Client: The target is an anticodon-binding domain-containing protein, or one domain of it.

Target sequence: MRKGKKAMFPLWLSPTQIRLIPVSEHFVDYAWEILDKIEEADIRVDLDDRDISMGKKIREAEKEWIPYIAVIGKEEKETGELAVRIRETGGRNNMGLDELIAEINEKTMGLPKKPLPLPKMLSKRAKFV

Starting antibody Fv: VH: QVQLQESGPGLVAPSQSLSITCTVSGFSLSSNGVNWVRQPPGKGLEWLGMINYKGNTAYNSALKSRLSISKDNSKSQVFLKMNSLHTDDTARYYCARGIDQAFKYWGQGTTLTVSS VL: DIVLTQSPASLSASVGETVTITCRASGNIDGLLAWYQQKQGKSPQLLVYYADILADGVPSRFSGSGSGTQYSLKINSLQPEDFGSYYCQHRGERQYTFGGGTKLEIK

Modelled complex:
């Protein structure tokens, strides 16, 4: 089924496969917990913990062609699920963490897995805007 | 395409109960929440409550004792019930889809008049 | 819970002018603020979410800004179709809250 097509890397080659975006500093520690669980599944994940607007975070993640952008706010922390923006389909849905991991693992089955070549926390990266 | 449509009784007497149905299409209630908002004639928007995709509810604290929200995922319907109606409850009642902590899609609303 | 105060309550402006509507929160809301437009007799429509992200299909003459407790919606080069009411909205600890609204009238 075709919804809309954006330029993208093949998922297994994307430098970051999932970007976690906490909506405020109050959710950074929880997002870090989620990051650790995703990393245990050998999925390249980073976390945008910078003190900048949600608009900048989302626009920059889209400009980098991040295939899965997972937003973490109050509702997501309460339910244990993620608000996910999917580049391939243009979809935005809530997803369980295990569901998201399974989707990525299915799409990368049998392909090389590489570690993230950059610091996992965007605040620890050189600033480029 | 995402749609929400409200249906309700139109006219109800004071002290009676209201039941309004929101029928949705183009998205699943098993993965999305729905919010209820009302607007008295000539006045602003007032959030009433929500039901999330797991069925958990939250309500406007000023109205909580009179409100109940439920859903039927298989029928793609969300239900708003309000007891002990007052004439002040006269308003247009909307359902809306919440995502990214905002209401991107709204129904057209249904008018409730509470009058003896 | 957070209280949102909009100003002005009403505003008249001419086509082509630039207008700014403000929304003040009773406490820090970290940019978690949305703006809606409601034309007479119609449902509200989302304009902006996360303070500064335009919703799909919203003309670029609309923009949102702000941080902390102070937020603004700006409409450049006002068009006849922009008249109506505008509402800000935030999700707090227990519930969603709307501002009281700003009625924009075009002369």
């Amino acid at each position: 089924m075709r919804k809309g097509k954006k330029a993208m890397f093949p998922l297994w080659l994307s430098p970051t496969q999932i970007r976690l975006i906490p909506v405020s500093e109050h959710f950074v520690d929880y997002a870090w917990e989620i990051l650790d669980k995703i990393e245990e599944a050998d999925i390249r994940v980073d976390l945008d913990d910078r003190d900048i607007s949600m608009g900048k975070k989302i626009r920059e993640a889209e400009k980098e062609w991040i295939p899965y952008i997972a937003v973490i706010g109050k509702e997501e922390k309460e339910t244990g699920e993620l608000a996910v923006r999917i580049r391939e389909t243009g979809g935005r849905n809530n997803m369980g963490l295990d569901e998201l991991i399974a989707e990525i693992n299915e799409k990368t089955m049998g392909l090389p897995k590489k570690p993230l070549p950059l610091p996992k926390m965007l605040s620890k990266r050189a600033k480029f805007v | 395409q995402v749609q929400l449509q409200e249906s309700g009784p139109g006219l109800v007497a004071p002290s009676q109960s209201l039941s309004i149905t929101c029928t949705v299409s183009g998205f699943s209630l098993s993965s999305n929440g729905v919010n209820w908002v009302r607007q008295p004639p000539g006045k602003g928007l007032e959030w009433l409550g929500m039901i999330n995709y797991k069925g958990n509810t939250a309500y406007n604290s000023a109205l909580k004792s009179r409100l109940s929200i439920s859903k039927d995922n298989s029928k793609s319907q969300v239900f708003l019930k309000m007891n002990s109606l007052h004439t002040d409850d006269t308003a247009r009642y909307y359902c809306a889809r919440g995502i990214d902590q905002a209401f991107k899609y709204w129904g057209q609303g249904t008018t409730l008049t509470v009058s003896s | 819970d957070i209280v949102l105060t909009q100003s002005p309550a009403s505003l008249s402006a001419s086509v082509g002018e630039t207008v700014t509507i403000t929304c003040r929160a009773s406490g820090n809301i970290d940019g978690l603020l949305a703006w809606y437009q409601q034309k007479q007799g119609k449902s509200p429509q989302l304009l902006v979410y996360y303070a500064d992200i335009l919703a799909d299909g919203v003309p670029s003459r609309f923009s949102g800004s702000g941080s902390g407790t102070q937020y603004s919606l700006k409409i450049n080069s006002l068009q006849p179709e922009d008249f109506g009411s505008y509402y800000c909205q935030h999700r707090g600890e227990r519930q969603y809250t709307f501002g009281g609204g700003t009625k924009l009238e075009i002369k």

What is the site like?

Consultant: It spans target helices bearing Gly55, Ile58, Lys74 and Glu75, strands bearing Arg85, Arg92 and Asn94, and nearby loops. Every structure and binding effect here is computed rather than measured. Numbering is sequential along each chain, and residues without a chain label are the target's.

Client: What about light-chain D30S/L32W/D52Q?

Consultant: The original residues touch Ser24, touch Val23 and form a salt bridge with Arg59, respectively. The mutant is predicted to diminish binding. No reliable pose emerges, so contacts cannot say why.

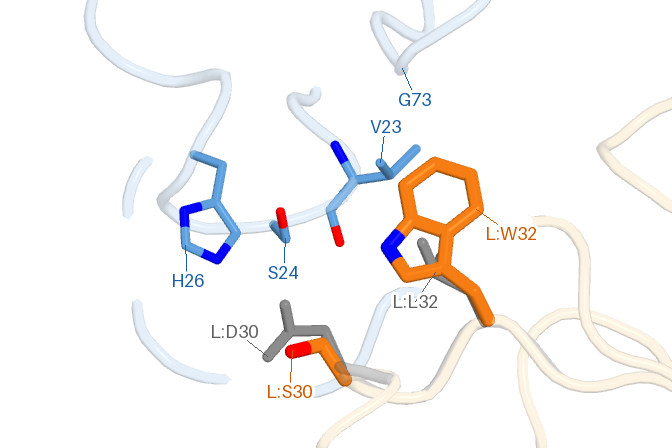
Light-chain L32W/D30S overlaid on the earlier pose near Val23 and Ser24, with old side chains gray, new ones orange and target residues blue. Here and below, any dashes link polar atoms that lie close in one sampled model; the discussion ignores those that don't recur across predictions.

Client: And heavy-chain G33Y with light-chain G31D?

Consultant: Neither glycine touches the target steadily. The pair is predicted to diminish binding. Its placement is uncertain, and neither swap can be blamed alone.

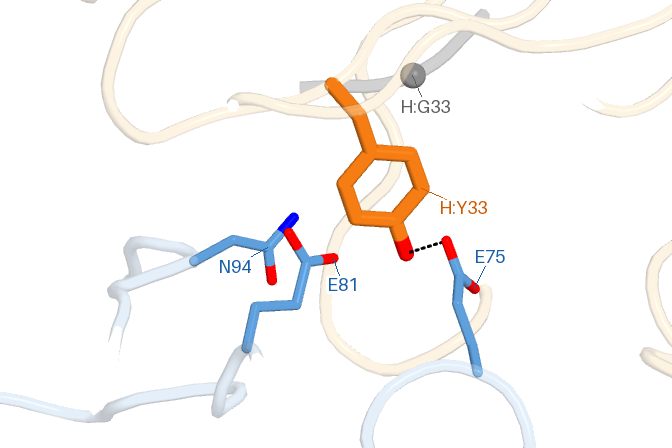
Heavy-chain G33Y near Glu75, Glu81 and Asn94.

Client: What does light-chain D52E/I53L/G92V do?

Consultant: The aspartate pairs with Arg59, the isoleucine rests on Gly55 and Ile58, and the glycine grazes Lys74. These swaps are predicted to diminish binding, leaving no trustworthy structure to interpret.

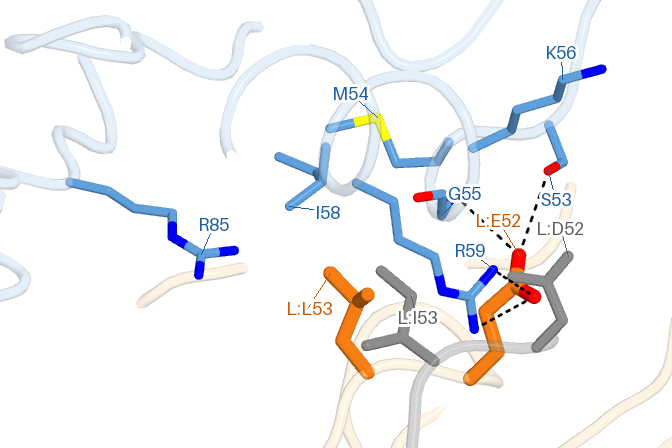
Light-chain D52E/I53L near Gly55, Ile58 and Arg59.

Client: How about heavy-chain I99Y with light-chain Y49W/R91N?

Consultant: The isoleucine leans on Arg92, the tyrosine hydrogen-bonds to it, and the light-chain arginine skims Lys74, Glu75 and Glu78. This set is predicted to diminish binding. Larger rings might crowd Arg92, but without a dependable pose that is a guess.

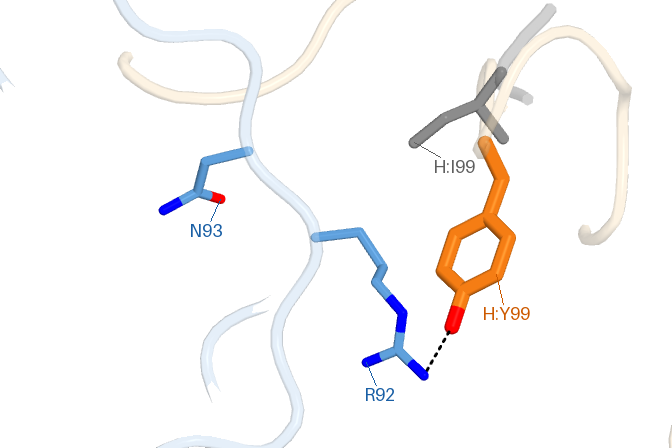
Heavy-chain I99Y near Arg92 and Asn93.

Client: And heavy-chain G33Y with light-chain D30N?

Consultant: The glycine has no steady partner, while the aspartate sits against Ser24. Predicted binding is about unchanged, so the start remains the running best. The new tyrosine meets Glu75 and Asn94, and heavy-chain Met50 reaches Glu75, but the asparagine only brushes Val23 and Ser24. Gains and losses may cancel.

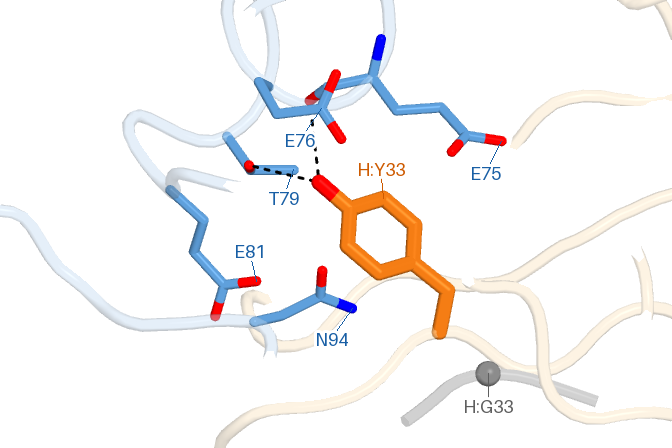
Heavy-chain G33Y near Glu75, Thr79 and Asn94.

Client: What about light-chain G92Y/R94P/Y96K?

Consultant: The glycine grazes Lys74, and the other two lack steady contacts. This mutant is predicted to boost binding greatly and becomes the running best. Light-chain Tyr92 lies against Lys74, the proline brushes Glu78, and light-chain Lys96 forms a salt bridge with Glu75. A ring can cover a lysine's hydrocarbon stem, and a positive charge complements glutamate. Both plausibly help, though hydrogen bonds also appear elsewhere and no swap is isolated.

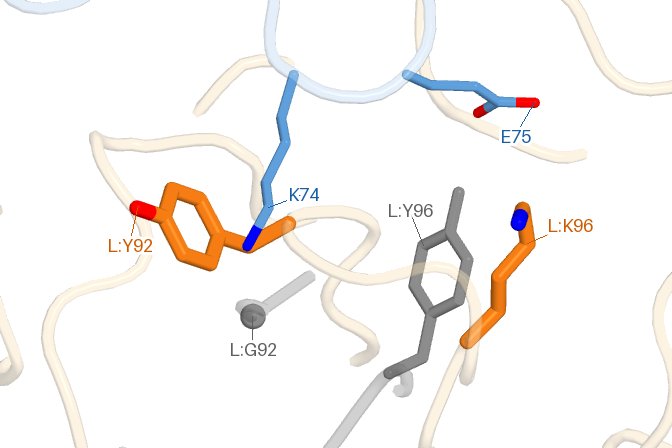
Light-chain G92Y/Y96K near Lys74 and Glu75.

Client: And light-chain Y49R/D52Y?

Consultant: In the running best, the tyrosine hydrogen-bonds to Arg92, and the aspartate to Ser53 and the Gly55 backbone. The pair is predicted to diminish binding sharply. No pose is reliable, but a positive charge near target arginines and a bulky replacement for a short hydrogen-bond acceptor are both suspects.

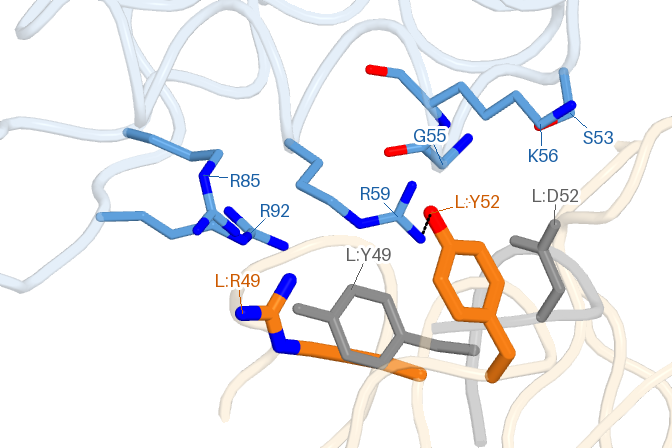
Light-chain D52Y/Y49R near Ser53, Gly55, Arg85 and Arg92.

Client: How does heavy-chain S31K fare with light-chain D52N/Y92R?

Consultant: The serine grazes Asn94, the aspartate holds Ser53 and Gly55, and the tyrosine covers Lys74. Together the swaps are predicted to diminish binding greatly. The arrangement is unresolved, though all three make the binder more positive, which may suit this site's lysines and arginines poorly.

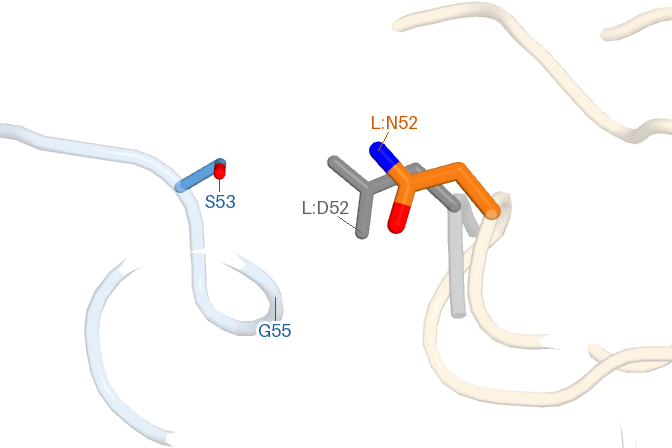
Light-chain D52N near Ser53 and Gly55.

Client: What about heavy-chain G33Y/Y53T with light-chain I53L?

Consultant: The glycine brushes Asn94. The old tyrosine contacts Glu81, Asn94 and Met95 and bonds to the Gly96 backbone, while the isoleucine touches Gly55. The combination is predicted to boost binding and is carried forward. Heavy-chain Tyr33 settles against Glu75 and Asn94, both it and heavy-chain Thr53 hydrogen-bond to Glu81, and the leucine touches Gly55 and Ile58. Earlier mutants containing heavy-chain G33Y bring no gain, so context probably matters; perhaps the smaller threonine makes room for the ring.

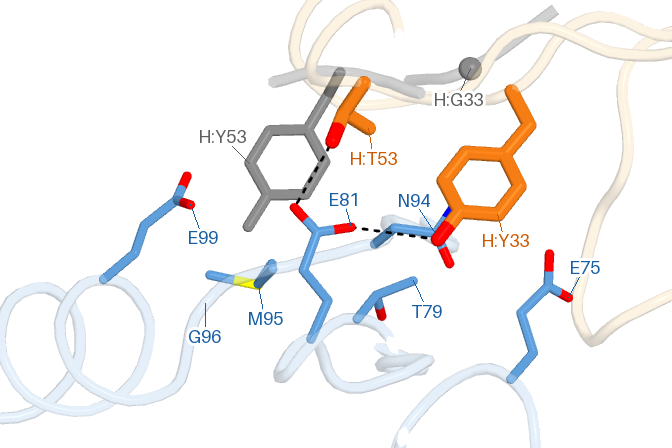
Heavy-chain Y53T/G33Y near Glu75, Glu81 and Asn94.

Client: And heavy-chain N52T/I99A?

Consultant: The asparagine skims Thr79, and the isoleucine leans on Arg92. This pair is predicted to boost binding and joins the running best. The threonine has no steady contact, and the alanine hardly reaches Arg92. However, heavy-chain Asn32 now bonds to the Arg92 backbone, heavy-chain Gln101 rests against that arginine, and heavy-chain Tyr33 bonds to Thr79. Trimming side chains may let their neighbors seat better.

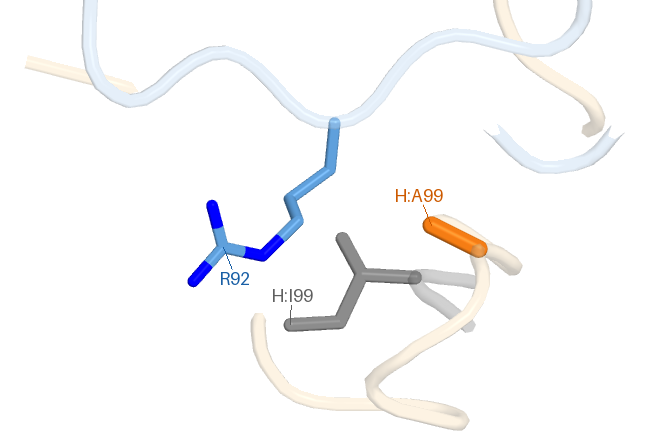
Heavy-chain I99A near Arg92.

Client: What does light-chain Y49L/D52L do?

Consultant: The tyrosine now hydrogen-bonds to Arg85, and the aspartate to Ser53 and Gly55. The leucines are predicted to diminish binding. The first scarcely reaches Arg85; the second touches Gly55 and bonds to Arg59 through its own backbone. Leucine side chains cannot replace the lost hydrogen bonds, which probably matters.

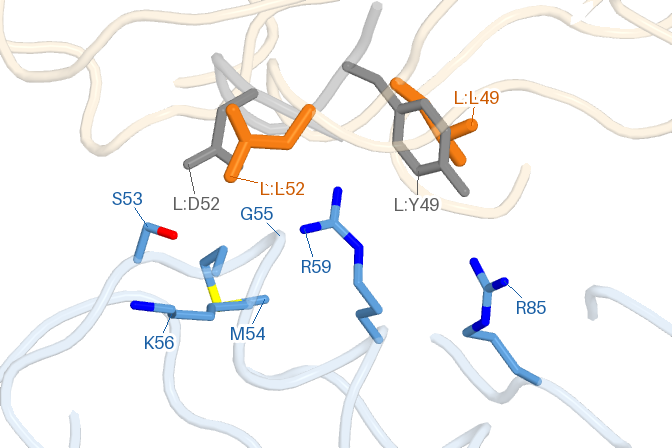
Light-chain D52L/Y49L near Ser53, Gly55, Arg59 and Arg85.

Client: How about light-chain D30Q/L53F?

Consultant: The aspartate bonds to Ser24, and the leucine lies across Gly55, Ile58 and Arg59. The mutant is predicted to diminish binding. Both replacements keep those contacts, but light-chain Asp52 loses its Gly55 bond and light-chain Tyr92 leaves Lys74. Extra bulk may shift the light chain, outweighing a new salt bridge from light-chain Arg91 to Glu75.

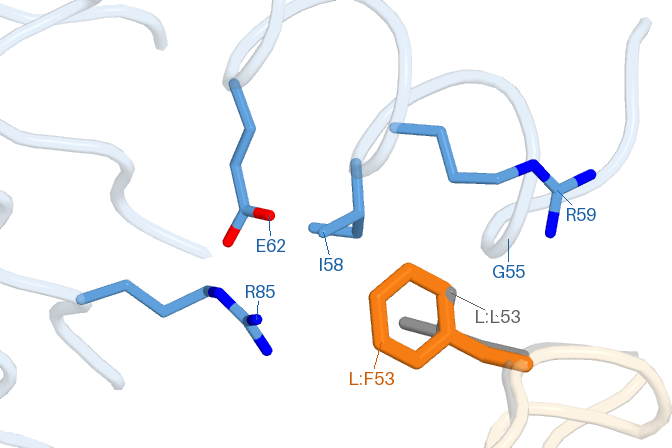
Light-chain L53F near Gly55, Ile58 and Arg59.

Client: And heavy-chain S31D/K54G with light-chain E93S?

Consultant: The serine touches Asn93 and shares a backbone hydrogen bond with Asn94. The lysine grazes Glu81, and the glutamate grazes Lys74. These swaps are predicted to diminish binding. The new aspartate keeps the old contacts but sits near Glu99, suggesting repulsion. The glycine has no steady partner, and light-chain Ser93 still grazes Lys74.

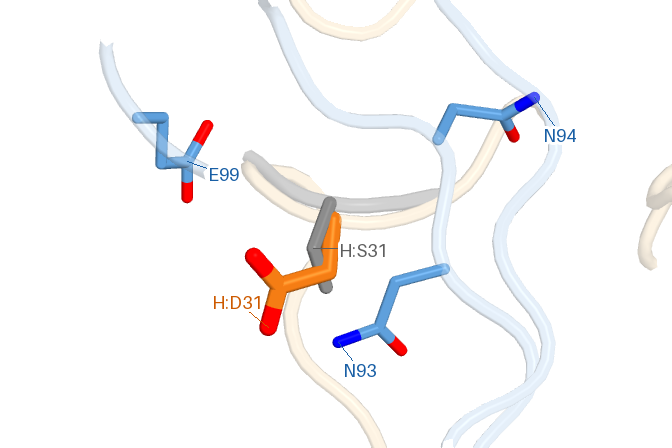
Heavy-chain S31D near Asn93, Asn94 and Glu99.

Client: What about heavy-chain N32F/Y33W?

Consultant: The asparagine bonds to the Arg92 backbone. The tyrosine contacts Glu75 and Asn94 and bonds to Thr79 and Glu81. Enlarging both is predicted to diminish binding. Phenylalanine lies against Arg92 and Asn93, and tryptophan packs broadly and keeps a Glu81 bond. The hydrogen bonds to Thr79 and the Arg92 backbone vanish, and the added contacts apparently fail to compensate.

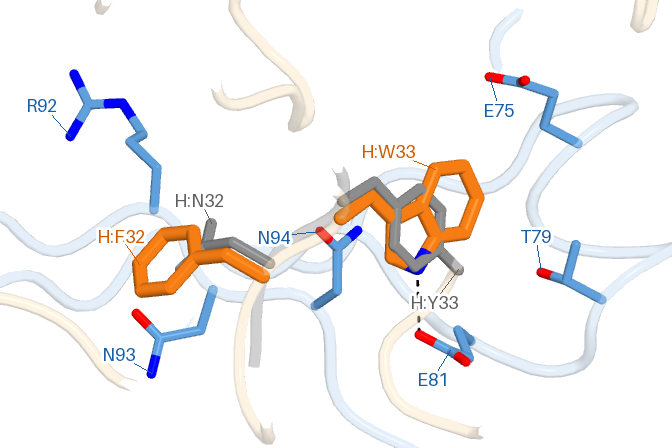
Heavy-chain Y33W/N32F near Thr79, Glu81, Arg92 and Asn94.

Client: And heavy-chain Y33L with light-chain Y92L?

Consultant: The heavy-chain tyrosine spans Glu75, Thr79, Glu81 and Asn94, while the light-chain one covers Lys74. Replacing them is predicted to diminish binding severely. The heavy-chain leucine keeps only Asn94, and the other has no steady contact. Leucine probably lacks the reach, and it has no hydroxyl to offer Thr79 and Glu81.

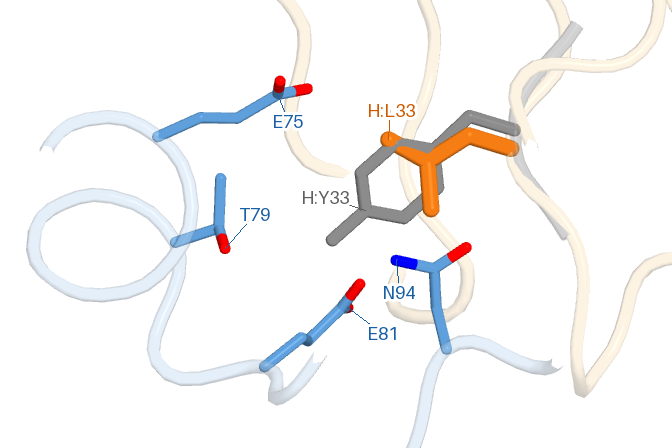
Heavy-chain Y33L near Glu75, Thr79, Glu81 and Asn94.

Client: How about heavy-chain D100V with light-chain D30S/Y49Q?

Consultant: Heavy-chain Asp100 forms salt bridges with Arg85 and Arg92, the light-chain aspartate bonds to Ser24, and the tyrosine bonds to Arg85. This mutant is predicted to diminish binding greatly. Valine touches Ala83 instead, serine skims Val23, and glutamine hardly meets Arg85. Losing the charge between the arginines is a likely cause, though the other swaps may contribute.

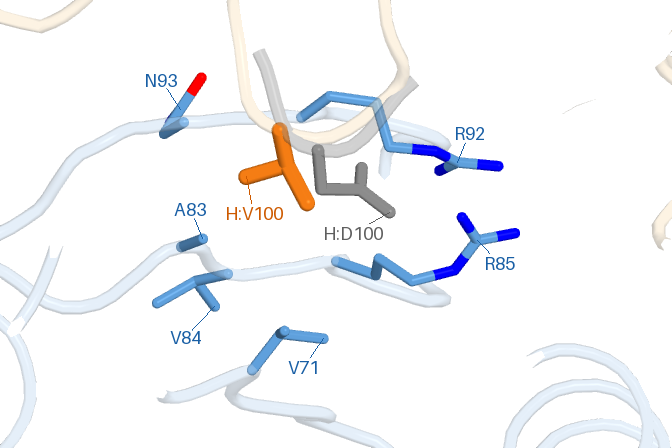
Heavy-chain D100V near Ala83, Arg85 and Arg92.

Client: Which design comes out best overall?

Consultant: The one carrying heavy-chain G33Y/N52T/Y53T/I99A and light-chain I53L/G92Y/R94P/Y96K. Together these are predicted to boost binding greatly over the start, with a confidently modelled interface.

Final sequence: VH: QVQLQESGPGLVAPSQSLSITCTVSGFSLSSNYVNWVRQPPGKGLEWLGMITTKGNTAYNSALKSRLSISKDNSKSQVFLKMNSLHTDDTARYYCARGADQAFKYWGQGTTLTVSS VL: DIVLTQSPASLSASVGETVTITCRASGNIDGLLAWYQQKQGKSPQLLVYYADLLADGVPSRFSGSGSGTQYSLKINSLQPEDFGSYYCQHRYEPQKTFGGGTKLEIK

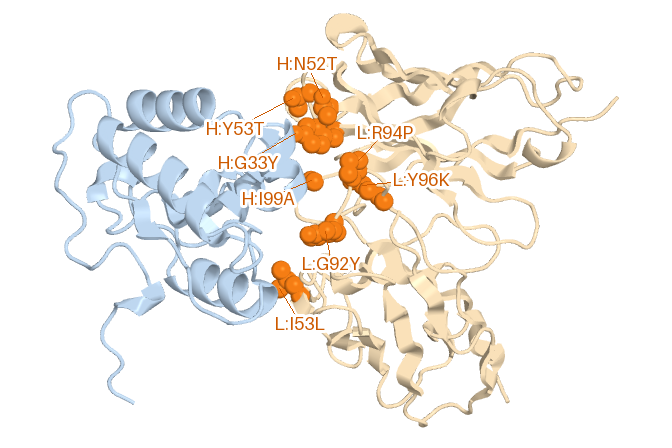
The whole final complex, with the target pale blue, the binder pale orange and side chains that differ from the start as orange spheres.

Client: So what does this target want from a binder?

Consultant: Swaps come in groups, so individual roles are inferred. On the heavy chain, the predictions favor an acidic residue at 100 between target Arg85 and Arg92, tyrosine at 33 and threonine at 53 sharing target Glu81, compact polar residues at 31 and 32, and a small side chain at 99.

On the light chain, they favor tyrosine at 92 against target Lys74, lysine at 96 opposite target Glu75, leucine at 53 on the helix, and hydrogen bonds from aspartates at 30 and 52 and tyrosine at 49.

They disfavor trading these polar contacts for hydrophobic ones, enlarging residues that already fit, shrinking the tyrosines, and placing like charges together, such as an acid near target Glu99.